Engineer: An arginine stands among threonines and valines on the strands of our site, in a fibronectin type-III domain of mouse receptor-type tyrosine-protein phosphatase delta.

The target sequence is: PPGTPVVTESTATSITLTWDSGNPEPVSYYIIQHKPKNSEEPYKEIDGIATTRYSVAGLSPYSDYEFRVVAVNNIGRGPASEPVLTQTSEQ

The starting minibinder is: SPPLSEMSPEEVRELIEEIARHGQMTGTFREMKRMPAEEIRRLLRLIRRYLREVAGDPAERRGRQIARVFARLVERELERKEAEEAAQQ

The two are predicted to dock like this:
Amino acid sequence: PPGTPVVTESTATSITLTWDSGNPEPVSYYIIQHKPKNSEEPYKEIDGIATTRYSVAGLSPYSDYEFRVVAVNNIGRGPASEPVLTQTSEQ
Amino acid sequence: SPPLSEMSPEEVRELIEEIARHGQMTGTFREMKRMPAEEIRRLLRLIRRYLREVAGDPAERRGRQIARVFARLVERELERKEAEEAAQQ
Repeated sequence: PPGTPVVTESTATSITLTWDSGNPEPVSYYIIQHKPKNSEEPYKEIDGIATTRYSVAGLSPYSDYEFRVVAVNNIGRGPASEPVLTQTSEQ
Repeated sequence: SPPLSEMSPEEVRELIEEIARHGQMTGTFREMKRMPAEEIRRLLRLIRRYLREVAGDPAERRGRQIARVFARLVERELERKEAEEAAQQ
């Protein structure tokens, strides 16, 4: 699986994540899974990410979120990374 | 904790491990962006030293992953700073 993402920038409505691929295998694209912290909701997914850095936008201010990353290759979806927990800024 | 420009090799190791535990690099990244190229270059050398020290150790997998991300970000910022400083001459 990819390495746990690291938060490199944070605003009131966005979180920028950077991660390590974790393996030498070719990766076709990544998926970011996210949801509010401690929520039992299904993860929301952002797919088709061709890079190892991405800014997740459209988040609520001063809110706690959980993020993790999934690599997709020719065989299919791999397991998700360990999550990172973080909080957006106040407006 | 000490400023990035003044950290010892051990202090950089501790920083990497702290980032690995919490996944947060926003303050560190912001501080690094304010440093001159020479100080960024020194930081990069210390991160690379850490990577050599932990190479191949299964217990250090998370630290290695974080350090690789950190090095990549520092390398990109160093390139930007070197270009900036050259353009100002």

How should I read the comparisons?

Analyst: Every structure and outcome here is computed rather than measured, so experiments could tell a different story. Each round makes one swap in the incumbent, the best design so far, and is judged against it.

Engineer: What happens with V69W, in the binder's fourth helix?

Analyst: Predicted affinity falls, so V69 stays. Tryptophan is much bulkier than valine, but neither design can be placed reliably on the target, so contacts cannot explain the drop.

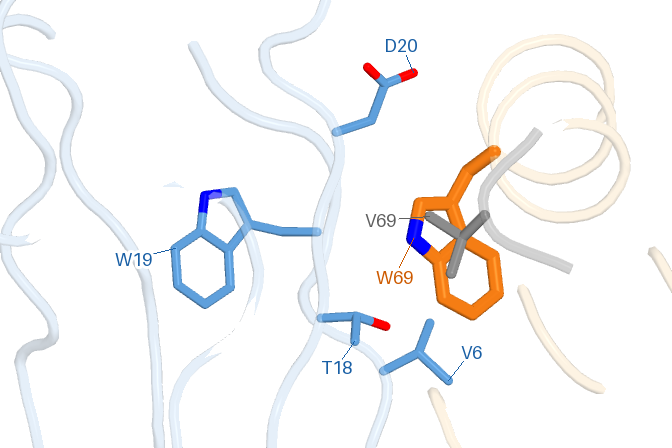
V69W is shown with target V6, T18, W19 and D20, with the old side chain in gray, the new one in orange and target residues in blue. Here and below, any dashes link polar atoms that lie close in one sampled model; the description keeps to bonds found in a majority of the models.

Engineer: And R68L, next door?

Analyst: Computed binding goes down, and R68 is kept. The swap trades a positive charge for a hydrophobic branch. With the docking uncertain before and after, I cannot point to a lost partner.

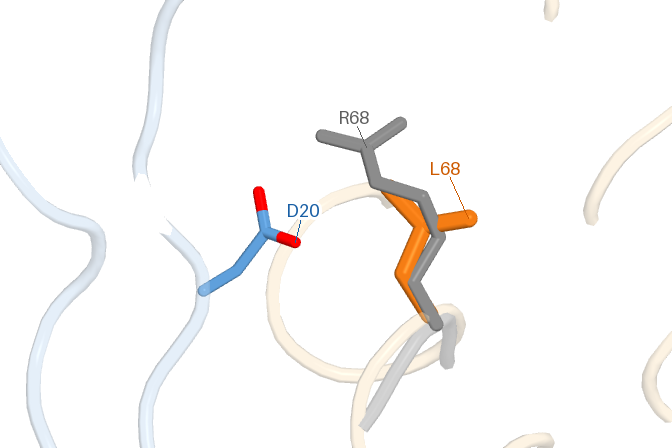
R68L is shown with target D20.

Engineer: What about G23I, in the loop after the binder's first helix?

Analyst: It is inferior by the score, leaving the start as the incumbent. Isoleucine may restrict a loop that needs glycine's freedom, though there is still no trustworthy pose to check that against.

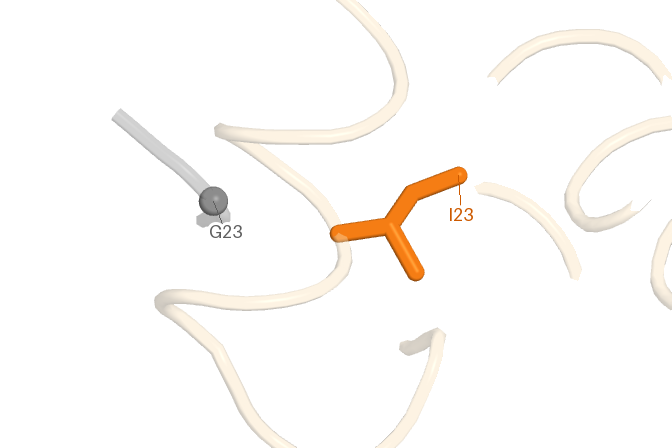
G23I is shown with the old binder laid onto the new pose and no target residue close enough to draw.

Engineer: How does H22V, in the first helix, fare?

Analyst: Predicted affinity rises sharply, and this becomes the incumbent. With histidine the binder has no dependable placement; with valine it has one, although V22 only grazes target V84. So slight a contact hardly explains the gain. Perhaps the smaller, nonpolar side chain lets the neighboring loop settle against the target.

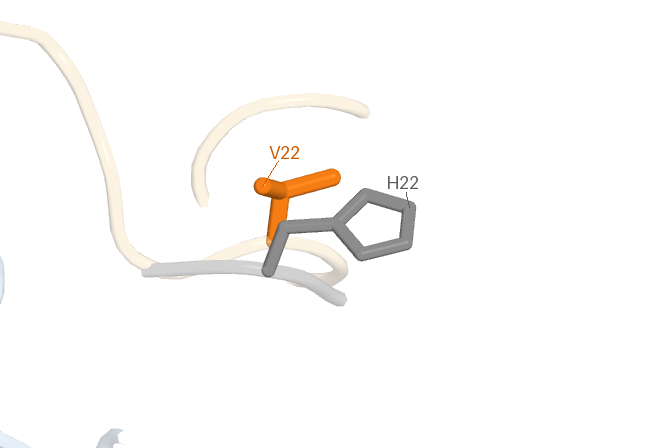
H22V is shown with no target residue near enough to draw.

Engineer: With V22 in place, what does I66G do in the fourth helix?

Analyst: Computed binding goes down a long way, so I66 remains. The isoleucine merely brushes target V6, yet with glycine the whole docking becomes uncertain. I infer a structural role, since glycine both removes hydrophobic packing and tends to loosen a helix.

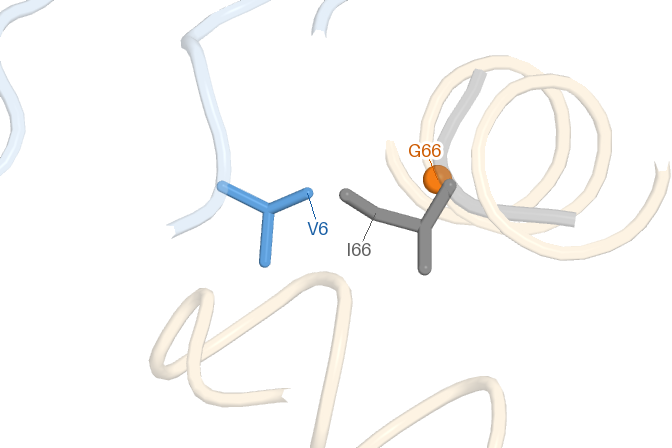
I66G is shown with target V6, the variant laid onto the earlier design's pose.

Engineer: What about reversing a charge farther along that helix, with R76E?

Analyst: Predicted affinity is higher, and E76 joins V22 in the incumbent. Binder R76 sits near target R53, putting two positive charges together. The glutamate makes only marginal contact with R53 in this design, so relief from repulsion is a likelier reason than a tight new pairing.

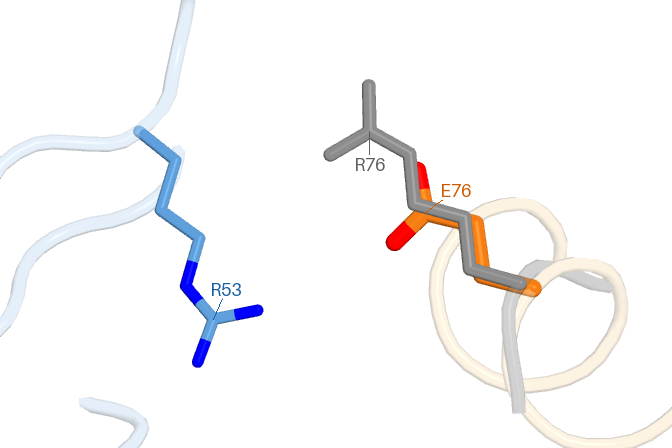
R76E is shown with target R53.

Engineer: And T28V, in the binder's second helix?

Analyst: That is far inferior by the score, and T28 stays. Neither residue holds a lasting contact with the target, so the interface offers no explanation. Valine has nearly threonine's shape but lacks its hydroxyl, which may matter within the binder.

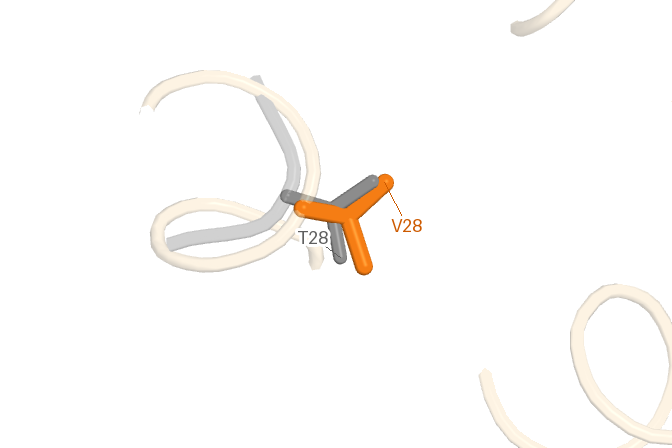
T28V is shown with no target residue within drawing range.

Engineer: What comes of R62M, in the fourth helix?

Analyst: Predicted affinity falls steeply, so R62 is retained. The arginine lies against target T4 and hydrogen-bonds to its backbone, while methionine finds no consistent partner. Binder R72 gains a hydrogen bond to the backbone of target T52, apparently without compensating. The arginine's reach and hydrogen-bond donors probably help secure the target loop around T4.

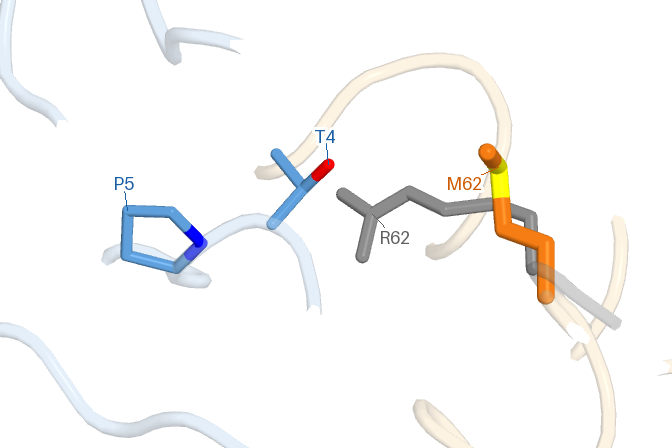
R62M is shown with target T4 and P5.

Engineer: Back in the binder's loop, how about M25W?

Analyst: Computed binding goes down heavily, and M25 stays. Methionine nestles against target V6 and T8 while its backbone hydrogen-bonds to that of target V7. With tryptophan, the complex has no reliable arrangement. A flexible, unbranched chain seems to fit here, whereas a large rigid ring could force the backbones apart.

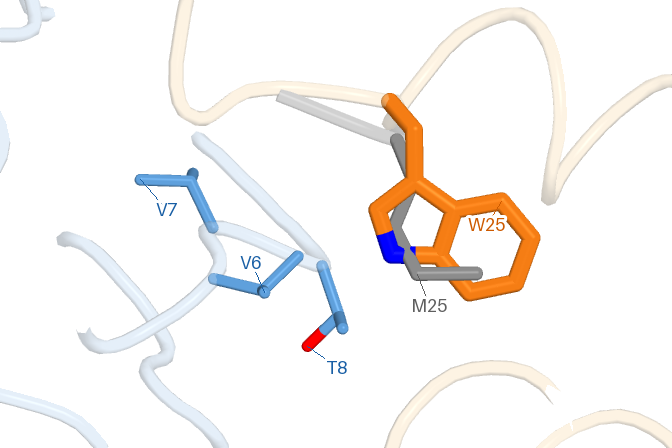
M25W is shown with target V6, V7 and T8.

Engineer: And G23F, in the same loop?

Analyst: Predicted affinity is much lower, so glycine is kept. In the incumbent, G23 forms a main-chain hydrogen bond with target V7; with phenylalanine, the placement is no longer trustworthy. Taken with G23I, this suggests that the loop lacks room for a bulky side chain here, or needs a bend that glycine makes easily.

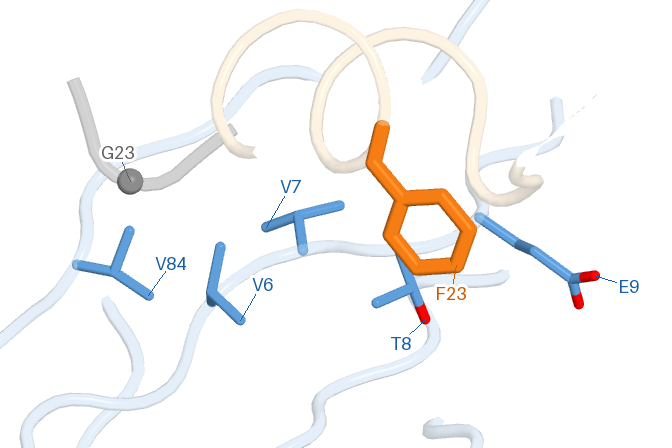
G23F is shown with target V6, V7, T8, E9 and V84, the variant laid onto the earlier design's pose.

Engineer: What does R72N do in the fourth helix?

Analyst: Computed binding is about level, and the incumbent keeps R72. The arginine hydrogen-bonds to target T52, while the shorter asparagine makes no persistent contact. That bond may be worth little, or its loss may be offset by removing a positive charge near target R53.

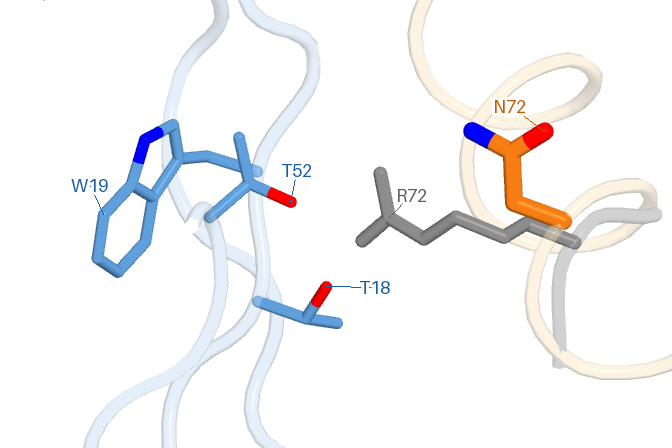
R72N is shown with target T18, W19 and T52.

Engineer: How about Q65R, two turns back along that helix?

Analyst: Predicted affinity is lower, so Q65 stays. Glutamine simply rests against target D20. Arginine keeps that contact, adds a salt bridge to D20, touches target G3 and hydrogen-bonds to the backbone of target P1. These additions do not explain a loss. Possibly the cost of ordering and desolvating another arginine, close to binder R62 and R68, outweighs them.

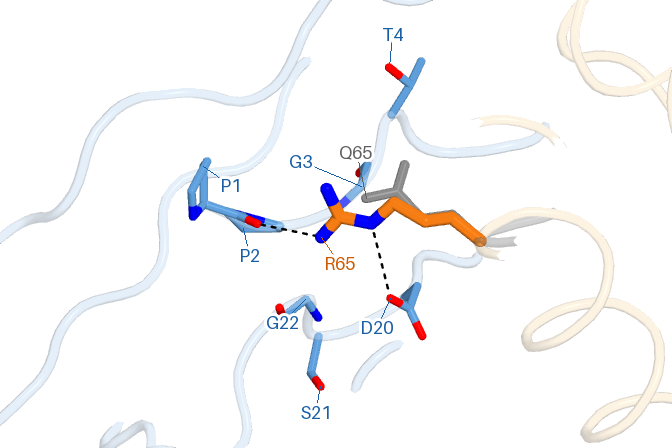
Q65R is shown with target P1, P2, G3, T4, D20, S21 and G22.

Engineer: And G56D, in the loop before the binder's fourth helix?

Analyst: Predicted affinity is essentially unchanged, and G56 remains. Neither glycine nor aspartate engages the target in any sustained way, which fits a position that tolerates a charge without benefiting from it.

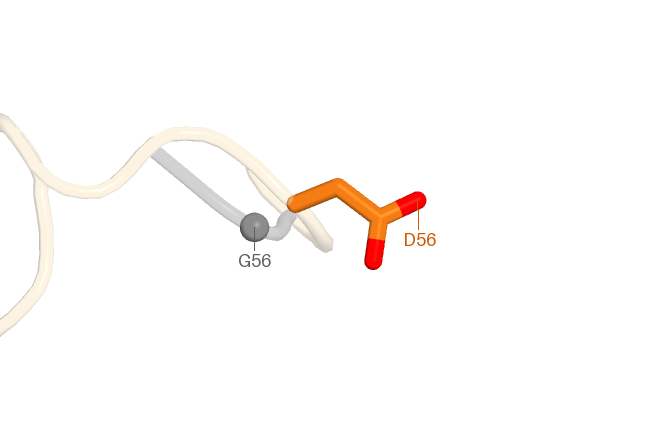
G56D is shown with no target residue close enough to include.

Engineer: What happens with T26S, at the start of the second helix?

Analyst: By the score it is greatly inferior, so T26 stays. Threonine fits against target V7, T8 and E9. Serine still meets E9 and makes a backbone hydrogen bond with V7, but loses the packing against V7 and T8. Binder Q24 also loses its hydrogen bond to the backbone of target L85. Threonine's extra methyl group probably both fills space and positions the adjoining loop.

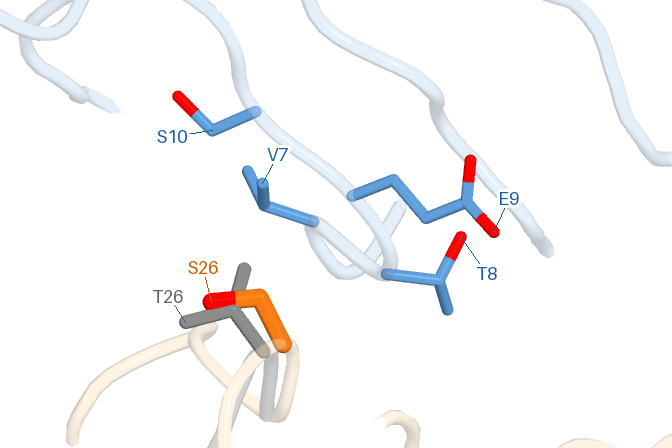
T26S is shown with target V7, T8, E9 and S10.

Engineer: What about F29N, one turn along?

Analyst: Computed binding goes up, and N29 is carried forward with V22 and E76. Phenylalanine leans on target T8 and E9, whereas asparagine hydrogen-bonds to the backbone of T8. Elsewhere, binder L73 now meets T8, and binder R72 gains a hydrogen bond to the backbone of target T52. A small amide may suit this exposed stretch of strand better than a ring, while letting the fourth helix approach.

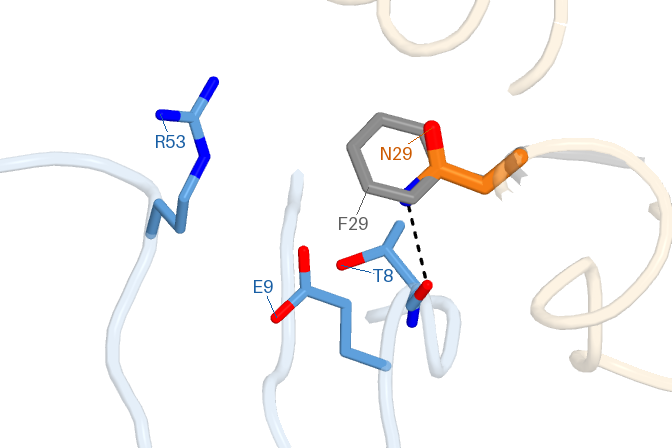
F29N is shown with target T8, E9 and R53.

Engineer: And T28P, beside it?

Analyst: Predicted affinity falls by a wide margin, and T28 is kept. Neither residue has a stable target contact to account for this. Proline, like valine, removes the hydroxyl, and it also lacks a backbone amide hydrogen. Both results would fit threonine helping to shape the beginning of this helix.

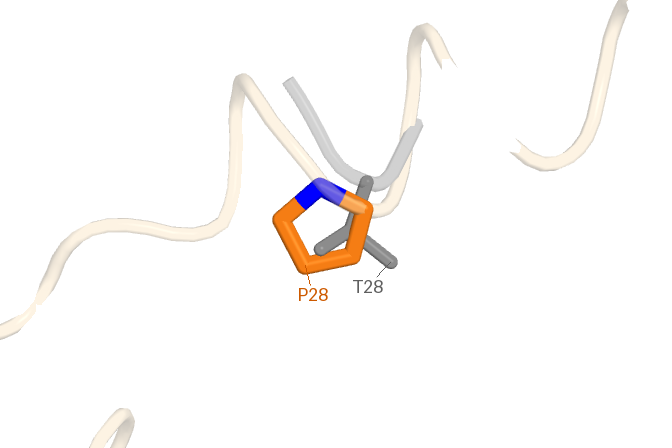
T28P is shown with no target residue near enough to include.

Engineer: Which design ranks highest overall?

Analyst: The one carrying H22V+F29N+R76E. Its predicted affinity is far higher than the start's, and its interface is modelled with confidence.

Its sequence is: SPPLSEMSPEEVRELIEEIARVGQMTGTNREMKRMPAEEIRRLLRLIRRYLREVAGDPAERRGRQIARVFARLVEEELERKEAEEAAQQ

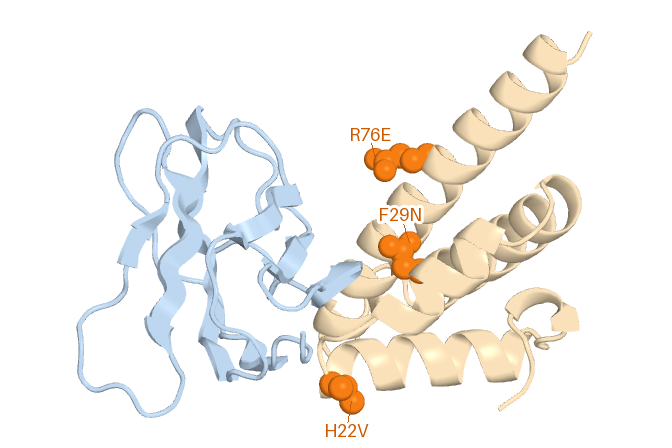
The whole final complex is shown with the target in pale blue, the binder in pale orange and the side chains of H22V+F29N+R76E as orange spheres.

Engineer: So what does this target want from a binder?

Analyst: The predictions favor a close fit along the target strand from V6 to E9. Binder G23 and M25 pair with the backbone of target V7, and binder Q24 lies against V7 while hydrogen-bonding to target L85 and T86. The preferred residues are glycine at 23, flexible methionine at 25, threonine with its methyl group at 26, and a small hydrogen-bonding amide at 29. Binder K33 adds a salt bridge to target E9.

The fourth helix covers the neighboring surface. Its compact V69 sits against target V6, T18, W19 and D20, its L73 against target T8, and its neutral Q65 against D20. Opposite charges pair up: binder R68 with target D20 and, in the final complex, binder E76 with target R53. Binder R72 reaches target T52 but appears replaceable.

The predictions also favor binder V22, T28, R62 and I66, although none is among the final complex's main contacts. They argue against bulky replacements at 23, 25 or 69, trimming T26, removing the charge at 62 or 68, and arginine at 65 or 76. Even where the binder hardly meets the target, they disfavor glycine at 66 and valine or proline at 28.